# Shaping a nanobody against an arsenical resistance repressor

The target is the arsenical resistance operon repressor from Actinomycetes.

Target sequence: MSAIAREQSTEGTQAMASGQECCSLSAGPLSSADAERSASMFKALGDPMRLRLLSHVAAQGCESVCACDLTEPLGISQPTVSHHMKRLVEAGLIVREQRGRWAHYSVVPEAFARLRQVLDLR

The site of interest combines a helical patch (target Ala67, Cys68, Thr71, Gln78 and Val81) with a strand-and-loop segment (target Arg99, Gly100, Arg101, Trp102 and His104). The binder is a nanobody that begins with no reliable predicted pose.

Starting sequence: EVQLVESGGGLVQPGRSLTLSCAASGFAFSRYSMGWYRQAPGKQRELVAAIHGGATKYADSVKGRFTISRDNAKNSIYLQMNSLRPEDTALYYCAREDDYLDEDNNVWGQGTQVTVSS

Structure prediction before any mutation:
Amino acid sequence: MSAIAREQSTEGTQAMASGQECCSLSAGPLSSADAERSASMFKALGDPMRLRLLSHVAAQGCESVCACDLTEPLGISQPTVSHHMKRLVEAGLIVREQRGRWAHYSVVPEAFARLRQVLDLR
Amino acid sequence: EVQLVESGGGLVQPGRSLTLSCAASGFAFSRYSMGWYRQAPGKQRELVAAIHGGATKYADSVKGRFTISRDNAKNSIYLQMNSLRPEDTALYYCAREDDYLDEDNNVWGQGTQVTVSS
């Protein structure tokens, strides 16, 4: 009963990728719990404005970014920034810290490592 | 050298309006939180309004009456003060704010006097 597994990993995959390799998911099939966690993170990222906001935060590496610096480059209001950032915080992709009078955000690198691992084809 | 120069203060009657200006030089203006503070005789200096990028905050006592704005091209902030009251009488300071709100690390202007009196 292992013929199916051997065929999935056999020469047909490598032959199709002579300058490219056909890959398999390195972590194997997701558990139900891991799929739910990952889906909530992907759902939070499934919005063009949230992707742009995240990219501005992440462009500073591990340094935090003031929410006040996100309004002008993206042409959106302070409540709109707050709304979107709340979605990303709730998904565990960024953290919020109040610094003085302004909110600051930074990425959670471990959350993104998990997402990369979920999609890691080798 | 960092400099902040306030202007626009004066004597006005209650209910009238006044616009304060602060011209900044010597630093990357658009990257800093800026604020208007005031100190009435015998009182501690207090925040009136702050602005950073597109975000603003106001003291409760001035909400709806005062508006802070900034013009990055002119390296300036403004305070439009409407419906002035005698309790708004104070020396008004422009400040470049410390990221952690330590006022000892703020950069301060010399202040401009606003007096609201009949």

Numbering is sequential along each chain and follows no antibody scheme. Residues belong to the binder unless marked as the target's. All structures and binding outcomes here are computed rather than measured.

## Design 1

Is the Ala55Met + Tyr100Asp variant predicted to bind less or more avidly than the starting nanobody?

Result: Far more avidly. A pose emerges in which Met55, in CDR2, nestles against target Ala67, Cys68, Gln78, Val81 and Trp102. Methionine's long, flexible side chain plausibly fills a largely nonpolar patch that alanine cannot. Asp100, in CDR3, makes no lasting contact, though this design alone cannot apportion credit. Both substitutions enter the running best.

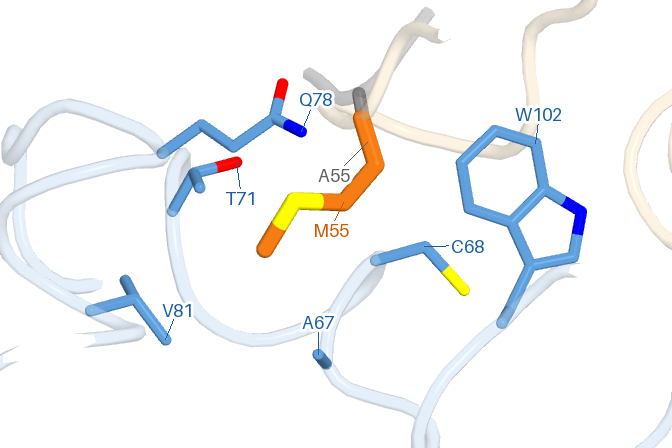
Ala55Met beside target Cys68, Gln78, Val81 and Trp102, with the old side chain gray, the new one orange and target residues blue. Here and below, any dashes link polar atoms that lie close in one sampled model; the discussion ignores those that don't recur across predictions.

## Design 2

What is the predicted binding outcome of His52Asp + Met55His + Glu97Tyr?

Result: A large reduction. The variant has no dependable pose. Previously, His52 lay against target Cys68 and Trp102, Met55 covered the helical patch, and Glu97 formed a salt bridge with target Arg101. More polar packing residues, or the missing charge at position 97, could be responsible.

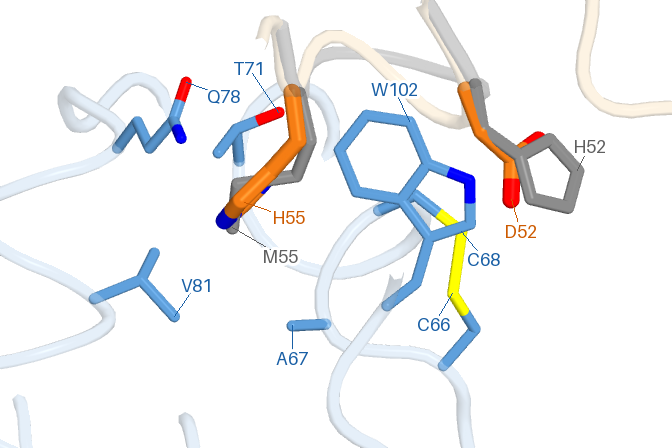
Met55His + His52Asp near target Cys68, Gln78 and Trp102.

## Design 3

Does predicted binding rise after Asp99Pro?

Result: No, it falls. Asp99, in CDR3, shares a backbone hydrogen bond with target Gly100, whereas proline only grazes target Arg99, Trp102 and His104. Proline lacks an amide hydrogen and restricts the backbone, so it probably reshapes the loop. Asp100 gains a hydrogen bond to target His104, but Leu101 loses its packing against target Gly100 and Arg101.

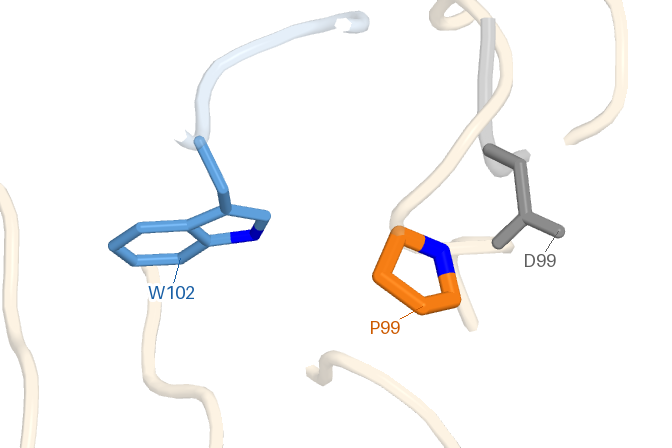
Asp99Pro with target Trp102.

## Design 4

Is Ala50Tyr + Gly53Tyr + Thr56Leu expected to improve binding, or is it a liability?

Result: It is a severe liability, leaving no trustworthy pose. In the running best, Ala50 rests against target Arg101 and Trp102, Gly53 brushes target Cys68, and Thr56 has a backbone hydrogen bond to target Gln78. This part of CDR2 may lack room for larger side chains.

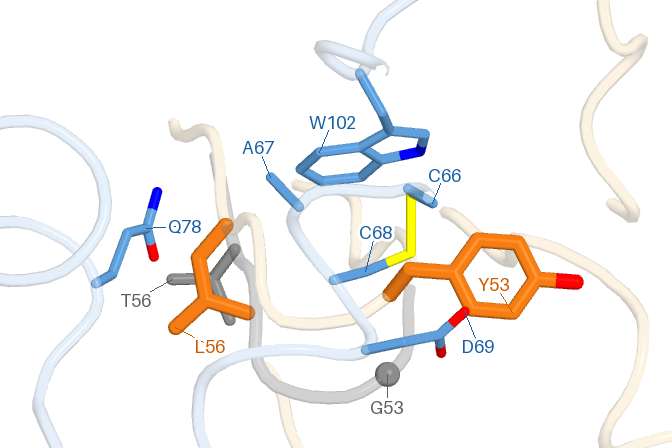
Gly53Tyr + Thr56Leu near target Cys68, Gln78 and Trp102.

## Design 5

What impact does His52Lys have on computed binding strength?

Result: It increases, making this the running best. Lysine lies against target Cys68 and Trp102 just as histidine does, so those contacts do not explain the gain. Its flexible, positively charged side chain may simply suit the aromatic ring better.

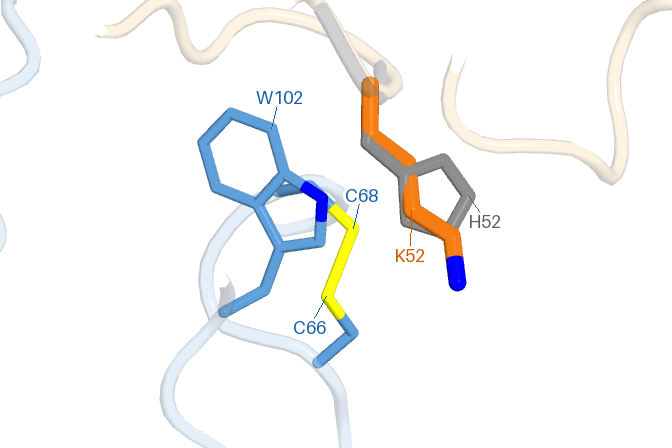
His52Lys with target Cys66, Cys68 and Trp102.

## Design 6

Is Asp99Glu + Asp100Tyr deleterious to predicted binding?

Result: No, it is about neutral, and the pair is not kept. In the running best, Asp99 now only skims target Arg99 and Gly100, and glutamate does likewise. Tyr100 adds just a faint touch on target Gly100.

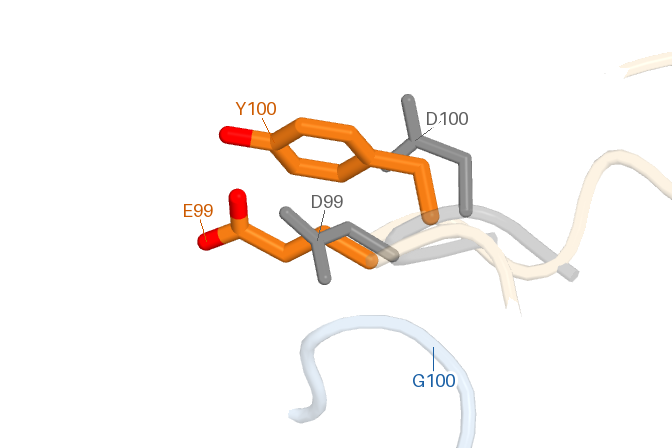
Asp99Glu + Asp100Tyr with target Gly100.

## Design 7

With Asp100Tyr alone, is the nanobody predicted to bind less or more avidly than the running best?

Result: About equally avidly, so Asp100 stays. Aspartate has no stable contact, and tyrosine scarcely reaches target Gly100. Since restoring the original tyrosine changes so little, Met55 probably accounts for the gain in Design 1.

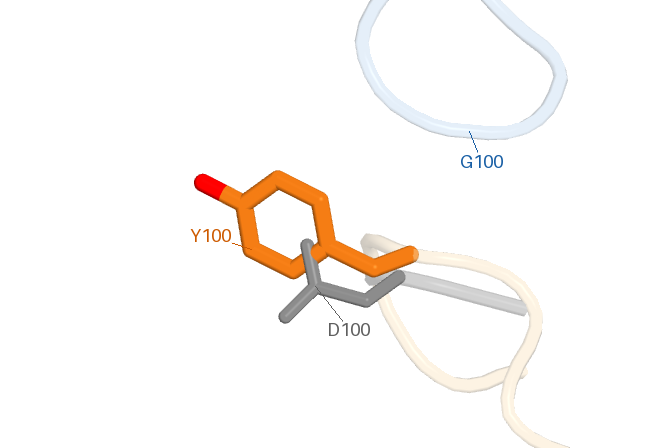
Asp100Tyr with target Gly100.

## Design 8

What is the modelled binding outcome of Ala50Glu + Gly54Leu?

Result: A large reduction, with no credible pose. Ala50 ordinarily sits against target Arg101 and Trp102, while Gly54 hydrogen-bonds to target Cys68, backbone to backbone. Glutamate may crowd its neighbors despite the nearby positive charge, or leucine may disfavor a backbone shape that glycine allows.

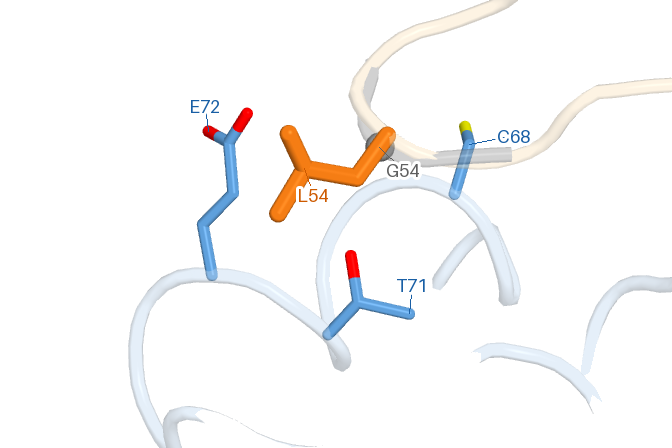
Gly54Leu near target Cys68, Thr71 and Glu72.

## Design 9

Does computed binding rise after Lys52Gly + Met55Ala + Glu103Tyr?

Result: No, it falls sharply, and the pose becomes uncertain. The variant trims away two side chains that press on target Cys68 and Trp102, with Met55 also covering target Ala67, Thr71, Gln78 and Val81. Glu103 has no persistent contact to lose, so the missing CDR2 packing is the likelier cause.

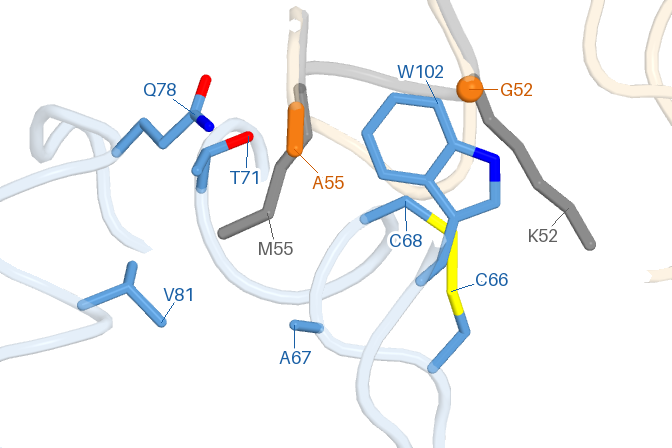
Met55Ala + Lys52Gly near target Cys68, Val81 and Trp102.

## Design 10

Does Asp99Glu alone improve predicted binding, or is it a liability?

Result: Neither; it is roughly neutral and is set aside. Both acids make only glancing contact with target Arg99 and Gly100. Lys57 newly leans on target Trp102, without evident benefit.

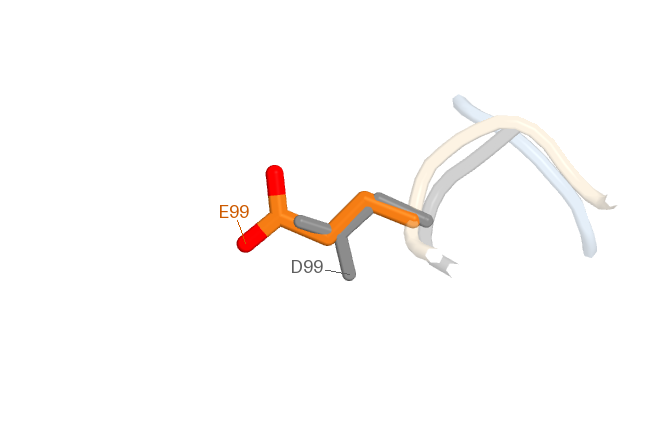
Asp99Glu, with no target residue close enough to draw.

## Design 11

How does Ser33Tyr + Ile51Leu affect modelled binding strength?

Result: It decreases greatly, and no reliable pose remains. Ser33, in CDR1, both touches and hydrogen-bonds to target Trp102, which Ile51 only brushes. Tyrosine keeps a hydroxyl but carries it much farther out on a bulky ring, perhaps spoiling that fit. A contribution from Leu51 cannot be excluded.

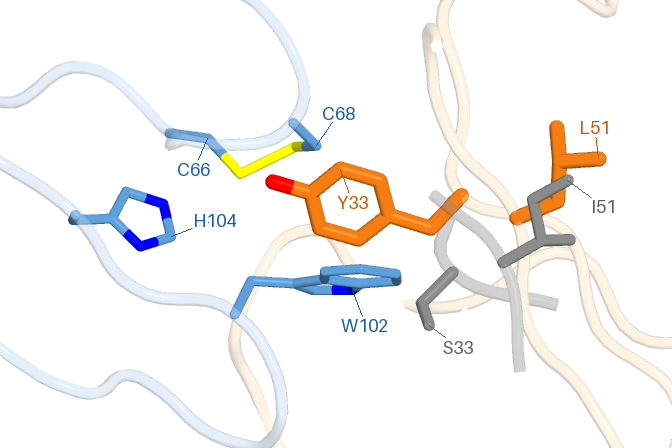
Ser33Tyr + Ile51Leu near target Cys68, Trp102 and His104.

## Design 12

Is Asn106Ile expected to be deleterious to binding?

Result: No, it is essentially neutral, and the running best stands. Neither side chain at this CDR3 position holds a contact with the target.

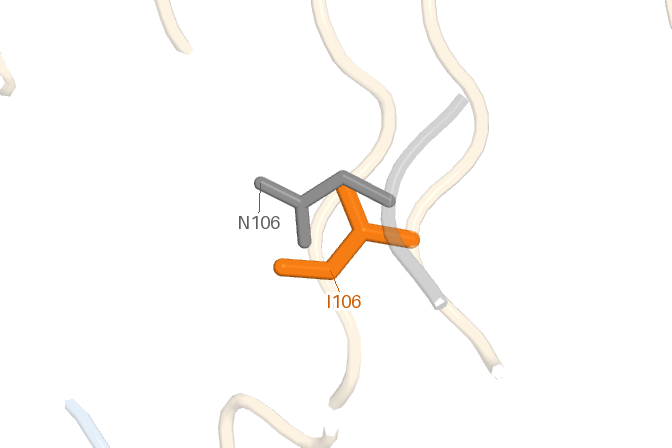
Asn106Ile, with no target residue near enough to show.

## Design 13

Is the Ile51Val + Met55Gly + Thr56Ala variant predicted to bind less or more avidly than the running best?

Result: Far less avidly, with no convincing pose. Glycine removes the side chain spanning the target's helical patch and Trp102. That seems the likeliest cause, since Ile51 hardly meets target Trp102 and Thr56 bonds to target Gln78 through the backbone, but the substitutions are not tested separately.

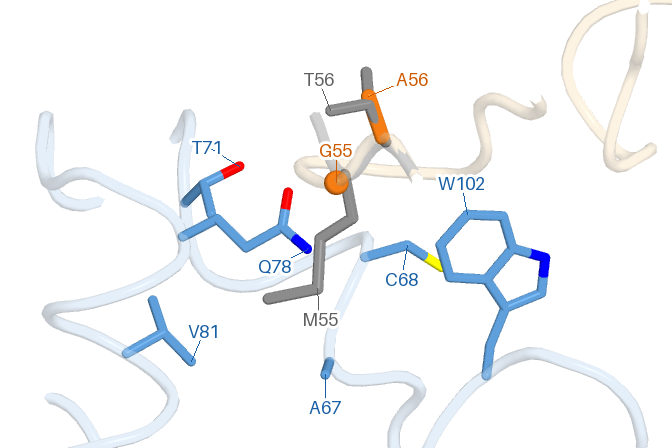
Met55Gly + Thr56Ala near target Cys68, Gln78 and Trp102.

## Design 14

What is the computed binding outcome of Arg31Asp + Lys52Leu + Met55Phe?

Result: A large reduction; the nanobody can no longer be placed with confidence. Arg31 has no regular target partner, whereas Lys52 and Met55 both meet target Cys68 and Trp102. Their replacements are hydrophobic, suggesting that shape and flexibility matter too, although the altered charge may also contribute.

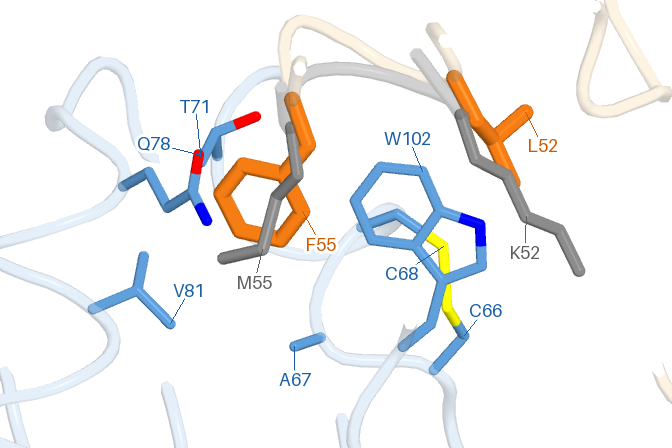
Met55Phe + Lys52Leu near target Cys68, Val81 and Trp102.

## Design 15

Does predicted binding rise after Asp99Glu + Asp100Tyr + Asn106Ile?

Result: Yes, it rises, and all three join the running best. Where Asp99 only skims the surface, Glu99 packs against target Arg99, forms a salt bridge with it, and shares a backbone hydrogen bond with target Gly100. Tyr100, unlike Asp100, also rests on target Arg99. Glu97 gains packing against target Arg101, while Ala50 loses it against target Trp102.

Glutamate's reach and tyrosine's flat ring both suit arginine, yet each substitution is neutral alone, as is the pair in Design 6. Ile106 still has no lasting target contact, so the contacts leave its role unexplained; it may influence the shape of CDR3.

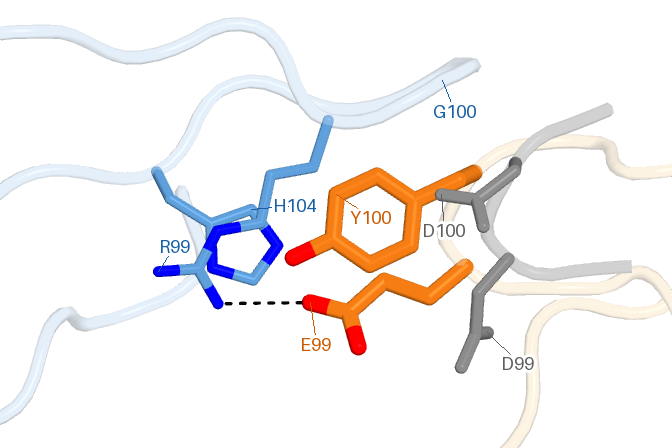
Asp99Glu + Asp100Tyr with target Arg99, Gly100 and His104.

## Design 16

Does Met55Gln + Glu99Tyr + Leu101Tyr improve modelled binding, or is it a liability?

Result: It is a major liability, with no dependable pose. Glutamine is close to methionine in size but brings a polar amide to the helical patch. Tyr99 cannot keep the salt bridge with target Arg99, and Tyr101 may fit poorly where leucine meets target Gly100 and Arg101. Any of these could contribute.

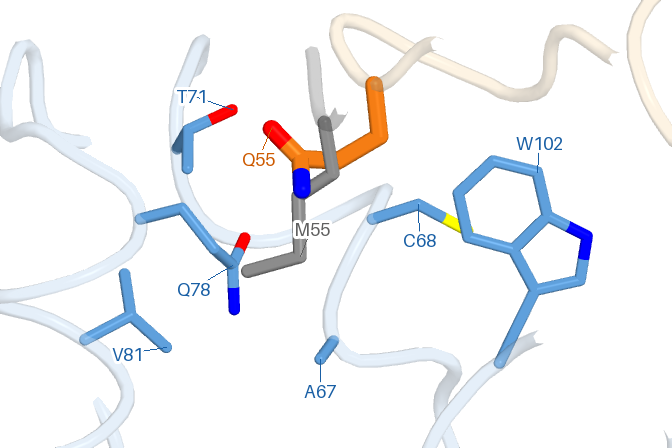
Met55Gln near target Cys68, Gln78, Val81 and Trp102.

## What this target wants from a binder

The overall best is Design 15, carrying His52Lys + Ala55Met + Asp99Glu + Asn106Ile, with position 100 back to tyrosine. It is predicted to bind far better than the start, though its modelled interface is only moderately certain.

Final sequence: EVQLVESGGGLVQPGRSLTLSCAASGFAFSRYSMGWYRQAPGKQRELVAAIKGGMTKYADSVKGRFTISRDNAKNSIYLQMNSLRPEDTALYYCAREDEYLDEDNIVWGQGTQVTVSS

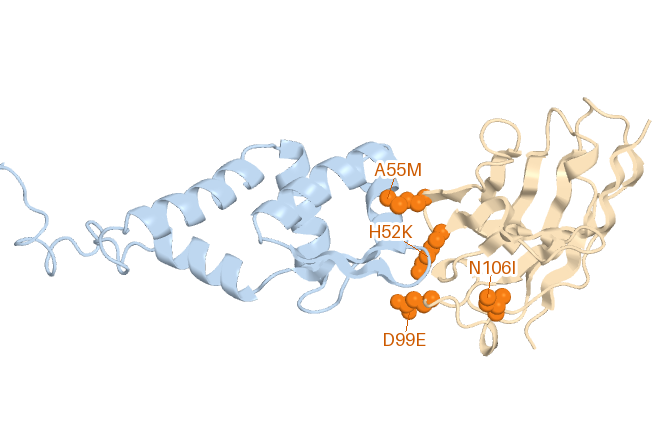
The final complex, with the target pale blue, the binder pale orange and side chains that differ from the start as orange spheres.

In CDR2, the predictions favor flexible, nonpolar Met55 spanning the target's helical patch and Trp102, with Lys52 against target Cys66, Cys68 and Trp102. Gly54 and Thr56 supply backbone hydrogen bonds to target Cys68 and Gln78, respectively, while small, polar Ser33 in CDR1 bonds to target Trp102.

Around the target's arginines, they favor acids supported by packing residues. Glu99 and Tyr100 engage target Arg99, while Glu97, Ala50, Leu101 and framework Tyr37 and Leu47 surround target Arg101. Lys57 lies there too, despite its like charge. The benefit of Glu99 and Tyr100 appears only alongside Ile106.

The predictions argue against proline at position 99. More tentatively, because these substitutions always come in groups, they also argue against replacing Met55, removing the acids at 97 and 99, or adding bulk at 33, 50, 53 and 54.